# Side-chain changes in a minibinder against a Flavobacteriaceae lipocalin-like domain-containing protein

The target is a lipocalin-like domain-containing protein from Flavobacteriaceae.

Target sequence: MRKIFIVSLLLALVTSCKPTIDTKSQVGLKGNWKITNVSYPGAEYFKATSFQIADSKCFIGSTWSFVSNNNKGTMALTQCTDFQSDIVWSITPEKEFTLKFIGEDAKARKVTQGYRMRVANQSANSFQLIDKINVGGNTADIVYQFERTN

Starting binder sequence: DLLKIEIKETAKFIDAYIKENKDKLEKGKLKVLEMIFKYLKNDPDKVKRKDLEQDIYFVESVVAENQ

In silico complex, binder last:
């Protein structure tokens, strides 16, 4: 093999890093969704805020749109407070959903950080995002149930 | 520091609130308040600001419901 060919092959190997996103899972989320339920399995007395925006239950009925080919989207609350935002999102190979709010309402509330949640029970028409909350030193799951809309 | 002051004041508020209101509190809510109090009292060095903010949110929600 020529030295030029070997060097080109080595450069291709270096640039062939492991994927940072799960393309199939992300294509599966493409489209429009609604959160139909927010729950605390085994910890129903818990009450917490989500994403520094509002009470977690305020997200019931919220509308979400995901564009899989550019990792963009939108969301809007339908109760409690007027909040809507453009979002950036991804799903990692480890099935982590990453989320950042980038719209003007998020800026006004100083929601500038990213969030990581687990994707669970993904199908054509439903999926869950699962986060962990800490109340009094105890960890509980918060489950956001997403259902596809037309 | 400011976080440790807030932890101490929050624990103090919860203790007083339980003593004044335990007969009016739902058992599940009372149990969570007691859990938060014990945690803030016994393990203050483990408490992160984010965790304290959620604990305060829970306490404020119980106070609002009980009025």
């Amino acid at each position: 093999m020529r030295k030029i060919f070997i060097v080109s092959l080595l450069l291709a190997l270096v640039t062939s890093c492991k994927p940072t996103i799960d393309t199939k899972s992300q294509v599966g989320l493409k489209g429009n969704w609604k959160i139909t339920n927010v729950s605390y399995p085994g910890a129903e007395y818990f009450k917490a805020t989500s994403f520094q925006i509002a009470d977690s239950k305020c997200f019931i009925g919220s509308t979400w749109s995901f564009v899989s080919n550019n990792n963009k989207g939108t969301m809007a609350l339908t109760q409690c407070t007027d909040f809507q935002s453009d979002i950036v999102w991804s799903i990692t190979p480890e099935k982590e959903f990453t989320l950042k709010f980038i719209g003007e309402d998020a800026k006004a509330r100083k929601v500038t950080q990213g969030y990581r949640m687990r994707v669970a029970n993904q199908s054509a028409n439903s999926f869950q995002l699962i986060d962990k909350i800490n109340v009094g030193g105890n960890t509980a799951d918060i489950v956001y149930q997403f259902e596809r809309t037309n | 520091d400011l976080l440790k002051i807030e932890i101490k004041e929050t624990a103090k508020f919860i203790d007083a609130y339980i003593k004044e209101n335990k007969d009016k509190l739902e058992k599940g809510k009372l149990k969570v308040l007691e859990m938060i109090f014990k945690y803030l009292k016994n393990d203050p060095d483990k408490v992160k600001r984010k965790d304290l903010e959620q604990d305060i949110y829970f306490v404020e929600s119980v106070v609002a419901e009980n009025q």

All structures here are computed, and every change in binding reflects how a predictive model judges the mutant's interface, not a measurement.

## 1. p.Tyr57Trp

The change p.Tyr57Trp, in the binder's third helix, is predicted to destabilize the complex severely. In the starting design, Tyr57 lies against target Lys47, Ala48, Thr49 and Asp55, and forms a hydrogen bond with that aspartate. Tryptophan is bulkier and lacks the hydroxyl, either of which could spoil the fit. The mutant cannot be placed reliably on the target, and the starting design remains the running best.

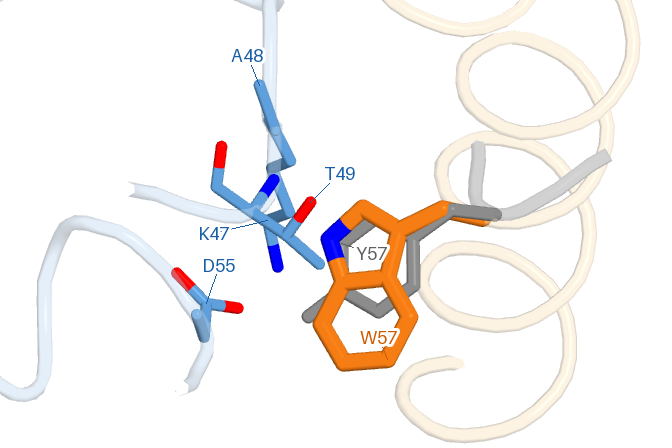
The binder's p.Tyr57Trp change, with the old side chain in gray, the new one in orange, and target Lys47, Ala48, Thr49 and Asp55 in blue. The close-ups each come from a single predicted structure, whose polar contacts are dashed; the text counts only contacts that most of the models share.

## 2. p.Tyr57Gly

With p.Tyr57Gly at the same position, the binder is far less likely to bind, by the model. Again no dependable binding arrangement emerges. Glycine offers neither a ring to cover the target loop nor a hydroxyl for the target's Asp55, and it also tends to weaken helices. Tyr57 stays.

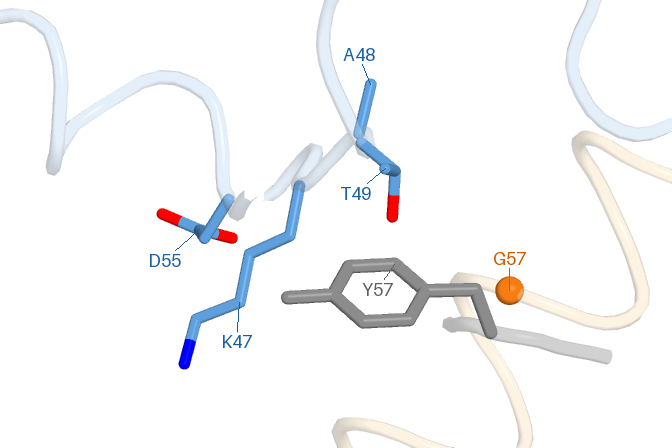
The p.Tyr57Gly change beside target Lys47, Ala48, Thr49 and Asp55.

## 3. p.Phe58Val

The neighboring change, p.Phe58Val, is predicted to stabilize the complex. Phenylalanine rests against target Lys47, whereas valine meets target Val135. Binder Val32 and Met35 gain contacts with target Tyr45 and Val135, respectively, and binder Gln54 moves its backbone hydrogen bond from target Thr49 to Lys47. Although contacts with target Asn134 and Gly136 are lost, the smaller side chain may let the helices seat better. This mutant becomes the running best.

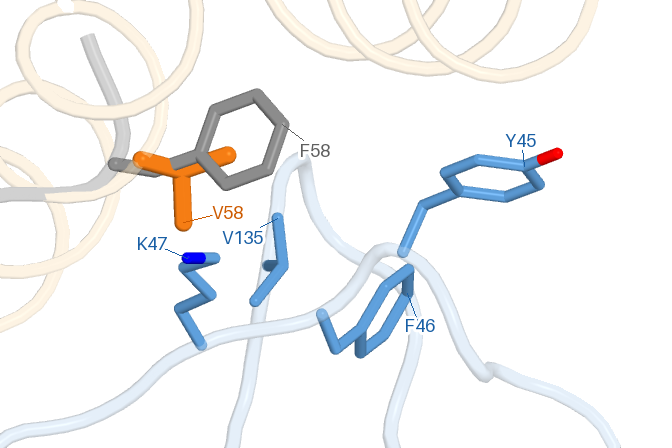
The p.Phe58Val change among target Tyr45, Phe46, Lys47 and Val135.

## 4. p.Asp51Gln

By the model, p.Asp51Gln leaves the binder about as likely to bind as the running best. Both side chains, in the third helix, only graze target Asn134. So marginal a contact seems indifferent to added length or the loss of a negative charge, and the change is not kept.

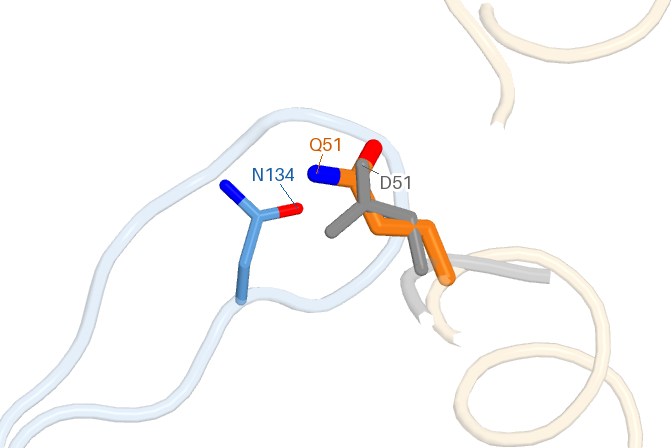
The p.Asp51Gln change near target Asn134.

## 5. p.Glu20Lys

Reversing a charge in the first helix with p.Glu20Lys makes the binder more likely to bind, by the model. Neither residue has a consistent contact with the target, so any effect is presumably indirect. Elsewhere, binder Lys31 forms a salt bridge with target Glu44, binder Gln54 meets target Ile133, and binder Val62 meets target Tyr45, while some packing on target Phe46 and Val135 disappears. The contacts do not show how position 20 causes these shifts. Lys20 joins Val58 in the running best.

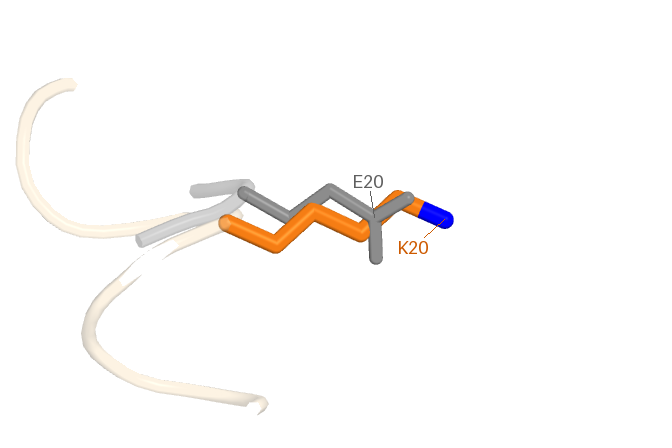
The p.Glu20Lys change, with no target residue close enough to be drawn.

## 6. p.Leu2Ser

The predicted stability of the complex is essentially unchanged by p.Leu2Ser. This position, at the start of the first helix, makes no lasting target contact as either leucine or serine, which probably explains why a polar residue can replace a hydrophobic one. The running best retains Leu2.

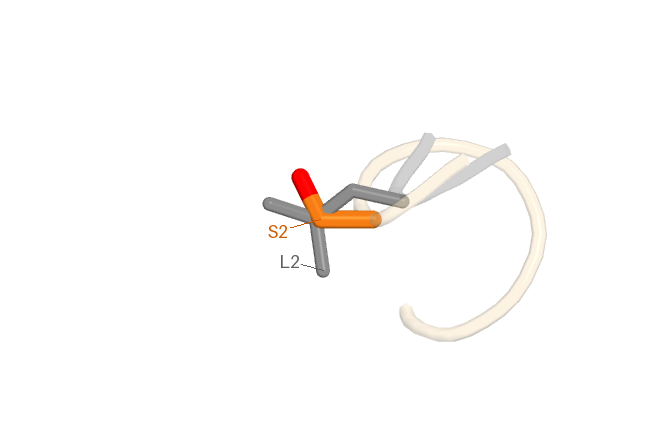
The p.Leu2Ser change, with no target residue within drawing range.

## 7. p.Lys31Val

In the second helix, p.Lys31Val is predicted to destabilize the complex. Lysine's long, positively charged side chain pairs with target Glu44, while the short, neutral valine finds no regular partner. Binder Gln54 regains contact with target Val135, but this apparently does not make up for the salt bridge. Lys31 is kept.

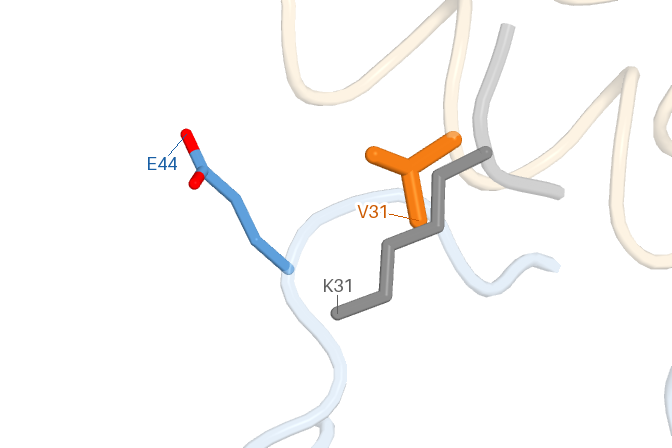
The p.Lys31Val change opposite target Glu44.

## 8. p.Met35Val

A binder carrying p.Met35Val, one turn further along, is much less likely to bind, by the model. Methionine extends to target Val135 and Asn138, whereas valine contacts only target Gly136. Valine is still hydrophobic, so the loss suggests that the reach and flexibility of methionine matter here. The mutant is discarded.

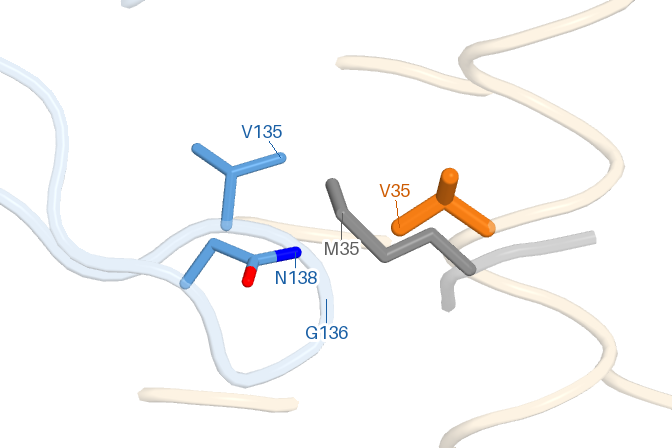
The p.Met35Val change beside target Val135, Gly136 and Asn138.

## 9. p.Asp55Ile

A large predicted destabilization follows p.Asp55Ile in the third helix. The binder's Asp55 accepts a hydrogen bond from the backbone of target Gly136. Isoleucine's hydrocarbon side chain cannot do so and might leave that backbone group without a partner. The model finds no trustworthy placement for this mutant, and the aspartate stays.

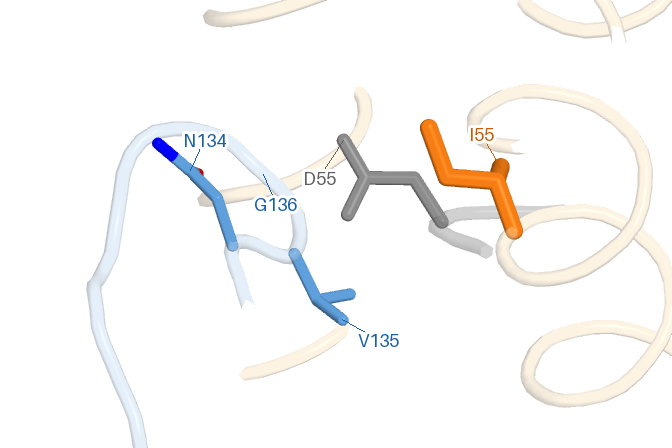
The binder's p.Asp55Ile change near target Asn134, Val135 and Gly136.

## 10. p.Val62Tyr

Toward the end of the third helix, p.Val62Tyr is predicted to stabilize the complex. Valine touches only target Tyr45. Tyrosine keeps that contact, adds packing against target Lys47 and forms a hydrogen bond with the Tyr45 backbone, so both its ring and its hydroxyl appear useful.

Binder Val32 shifts from target Tyr45 to Phe46, which binder Met35 also reaches, and binder Gln54 moves from target Ile133 to Val135. The salt bridge from binder Lys31 to target Glu44 disappears, suggesting that it is dispensable in this arrangement. Tyr62 is carried forward in the running best.

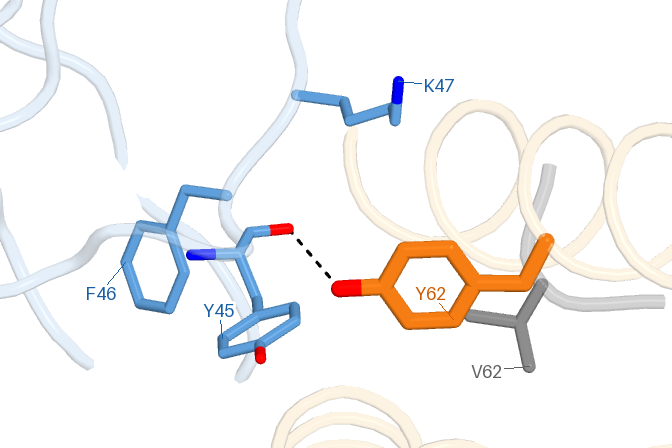
The p.Val62Tyr change alongside target Tyr45, Phe46 and Lys47.

## 11. p.Tyr57Trp

Made on the current running best, p.Tyr57Trp leaves the binder far less likely to bind, by the model. Tyrosine here lies on target Lys47 and Ala48 and forms a hydrogen bond with target Asp55. Tryptophan spreads over all three and target Thr49 but lacks that bond, and binder Gln54 loses its own bond to the target's Lys47 backbone. Broader coverage seems a poor substitute for well-placed polar groups, and Tyr57 remains.

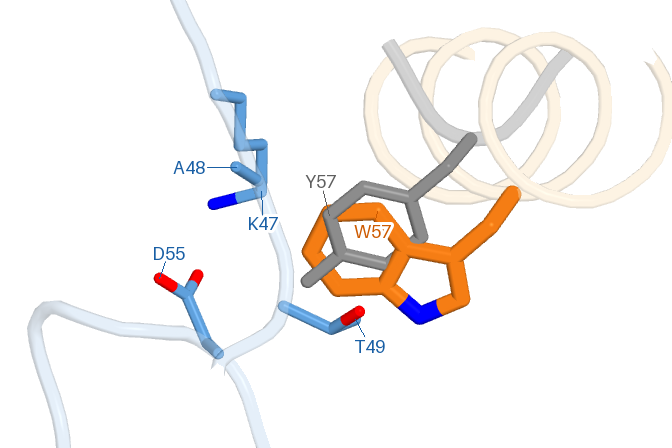
The p.Tyr57Trp change against target Lys47, Ala48, Thr49 and Asp55.

## 12. p.Met35Thr

The complex is predicted to be destabilized by p.Met35Thr in the second helix. Methionine now spans target Phe46, Val135 and Asn138, while threonine, like valine before it, reaches only target Gly136. Both replacements are short and branch close to the backbone, which points to shape more than polarity as the problem. Met35 is retained.

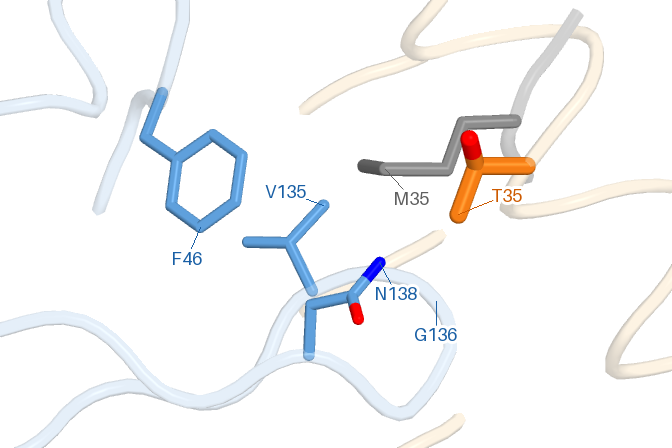
The p.Met35Thr change among target Phe46, Val135, Gly136 and Asn138.

## 13. p.Asp55Val

By the model, p.Asp55Val makes the binder much less likely to bind. Valine merely brushes target Gly136, where the binder's aspartate forms a backbone hydrogen bond. Binder Met35 and Val58 also lose target Val135, and binder Tyr62 no longer packs against target Tyr45. Taken with the isoleucine mutant, this suggests that the bond helps position the surrounding interface. The change is dropped.

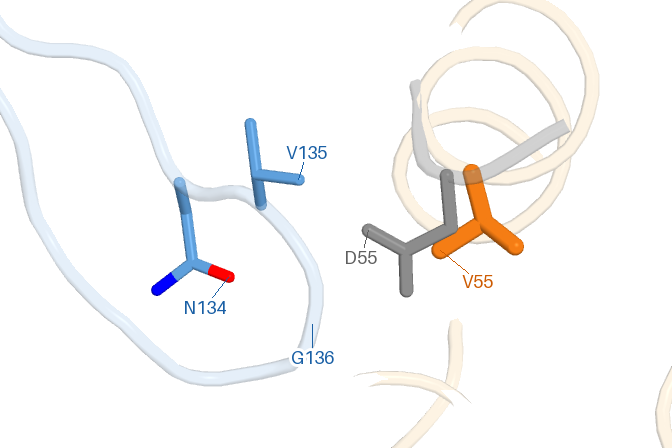
The binder's p.Asp55Val change beside target Asn134, Val135 and Gly136.

## 14. p.Asp51Ala

Shortening a third-helix side chain with p.Asp51Ala has no appreciable effect on predicted stability. The faint contact with target Asn134 vanishes, as does the packing of binder Tyr62 on target Tyr45. Since glutamine is also tolerated, position 51 probably contributes little. The running best is unchanged.

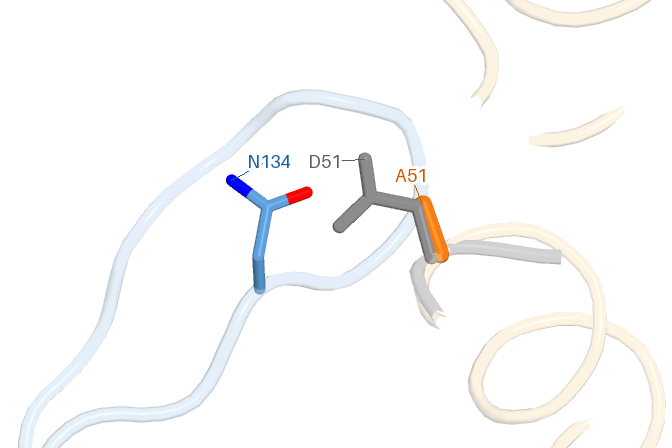
The p.Asp51Ala change near target Asn134.

## 15. p.Val58Ala

The p.Val58Ala change is predicted to destabilize the complex greatly. In the running best, this third-helix valine sits against both target Lys47 and Val135, which alanine scarcely reaches. Binder Met35 loses target Val135, while binder Gln54 leaves target Ala48 and returns its backbone hydrogen bond from target Lys47 to Thr49. Phenylalanine may be too large for this space and alanine too small. Val58 stays.

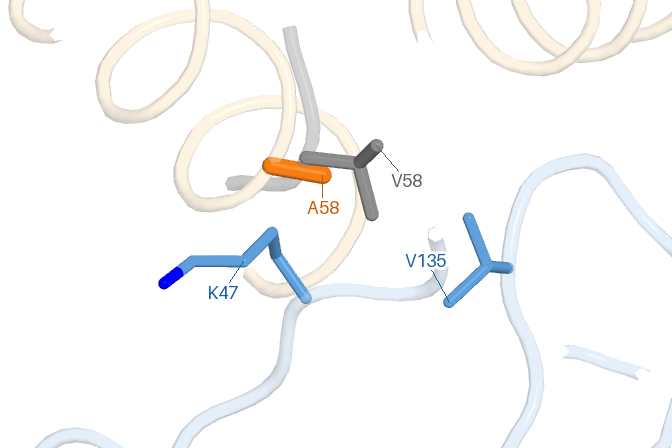
The p.Val58Ala change with target Lys47 and Val135.

## 16. p.Gly28Ile

Adding a side chain to the second helix through p.Gly28Ile leaves the binder far less likely to bind, by the model. Glycine hardly touches target Tyr45, and isoleucine makes a firmer contact. However, binder Lys29 and Tyr62 lose their packing on that residue, and binder Val32 moves to it from target Phe46. The added bulk may displace better contacts or strain a backbone suited to glycine. Gly28 is kept.

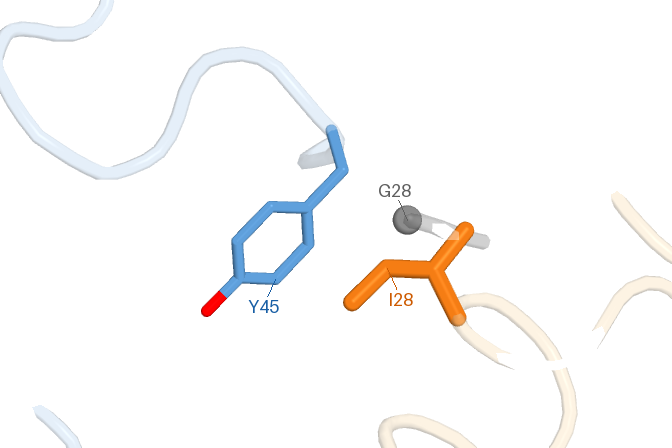
The p.Gly28Ile change next to target Tyr45.

## 17. p.Ser61Thr

With p.Ser61Thr, the binder is about equally likely to bind, by the model. Both small hydroxyl-bearing residues lie against target Lys47 from the third helix, so there appears to be room for an extra methyl group. A new contact between binder Glu26 and target Tyr45 brings no evident benefit, and Ser61 remains.

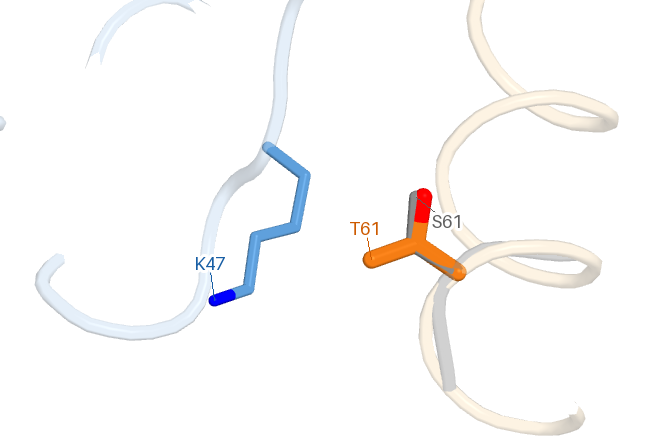
The p.Ser61Thr change against target Lys47.

## 18. p.Val58Ile

The p.Val58Ile change is predicted neither to stabilize nor to destabilize the complex appreciably. Isoleucine preserves valine's contacts with target Lys47 and Val135, consistent with a space suited to a medium-sized, branched hydrophobic residue. The running best keeps valine.

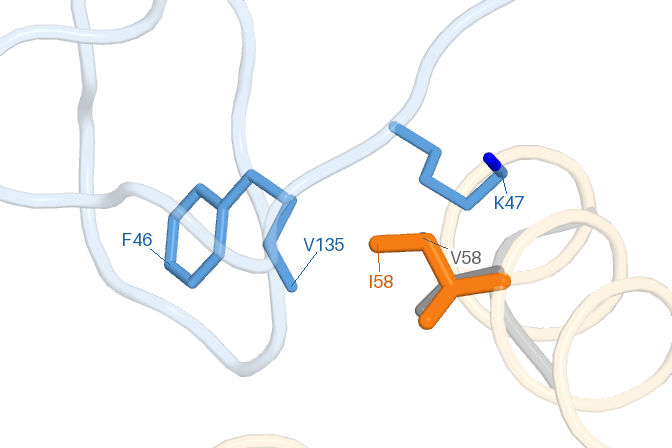
The p.Val58Ile change among target Phe46, Lys47 and Val135.

## 19. p.Tyr57Glu

Introducing a negative charge with p.Tyr57Glu is predicted to destabilize the complex. Glutamate keeps the contact with target Ala48 and forms hydrogen bonds with the backbone and side chain of target Thr49. It gives up tyrosine's packing on target Lys47 and its bond to target Asp55, and neighboring binder Gln54 and Val58 lose packing too. The Thr49 bonds may soften the loss, but like tryptophan and glycine, glutamate does not reproduce tyrosine's combination of ring and hydroxyl. Tyr57 is retained.

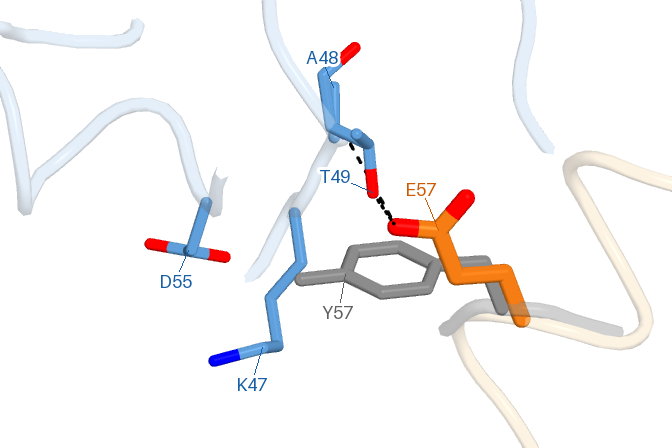
The p.Tyr57Glu change beside target Lys47, Ala48, Thr49 and Asp55.

## What the predictions favor

The best design overall is mutant 10, which combines p.Glu20Lys, p.Phe58Val and p.Val62Tyr. By the model, it is far more likely to bind than the starting design, and its interface is predicted with confidence.

Final binder sequence: DLLKIEIKETAKFIDAYIKKNKDKLEKGKLKVLEMIFKYLKNDPDKVKRKDLEQDIYVVESYVAENQ

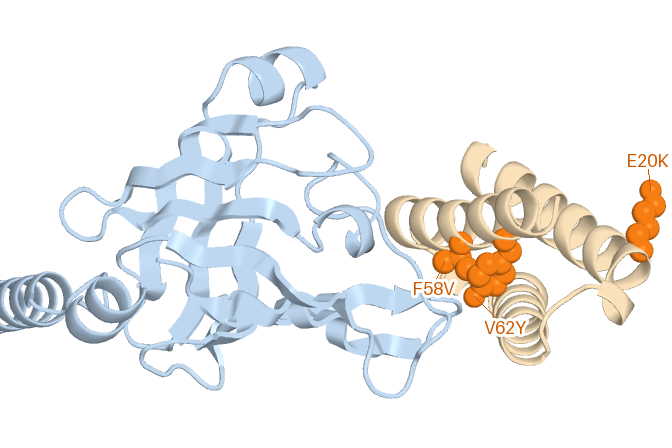
The final complex, with the target in pale blue, the binder in pale orange, and side chains that differ from the start as orange spheres.

The modelled interface joins the binder's second and third helices to two main target segments, Tyr45 to Ala48 and Val135 to Asn138. The predictions favor side chains that bridge them: a long, flexible methionine at binder position 35 and a valine or isoleucine at 58. Binder Val32, Ile36 and Tyr39 add packing, and binder Glu65 forms a salt bridge with target Lys47, although these positions are untested.

Around this packing, the predictions favor precisely placed hydrogen bonds: binder Asp55 to the target's Gly136 backbone, Tyr57 to the target's Asp55, and Tyr62 to the target's Tyr45 backbone. The untested binder Gln54 adds one to the target's Lys47 backbone. Binder positions 2 and 51 tolerate the changes tried, and 61 accepts serine or threonine. Lysine is favored at 20 for unclear reasons, and is preferred to valine at 31 while it pairs with target Glu44.

The predictions argue against added bulk at binder position 28, short branched residues at 35, hydrophobic residues at 55, replacing the tyrosine at 57, and either an aromatic ring or too small a side chain at 58.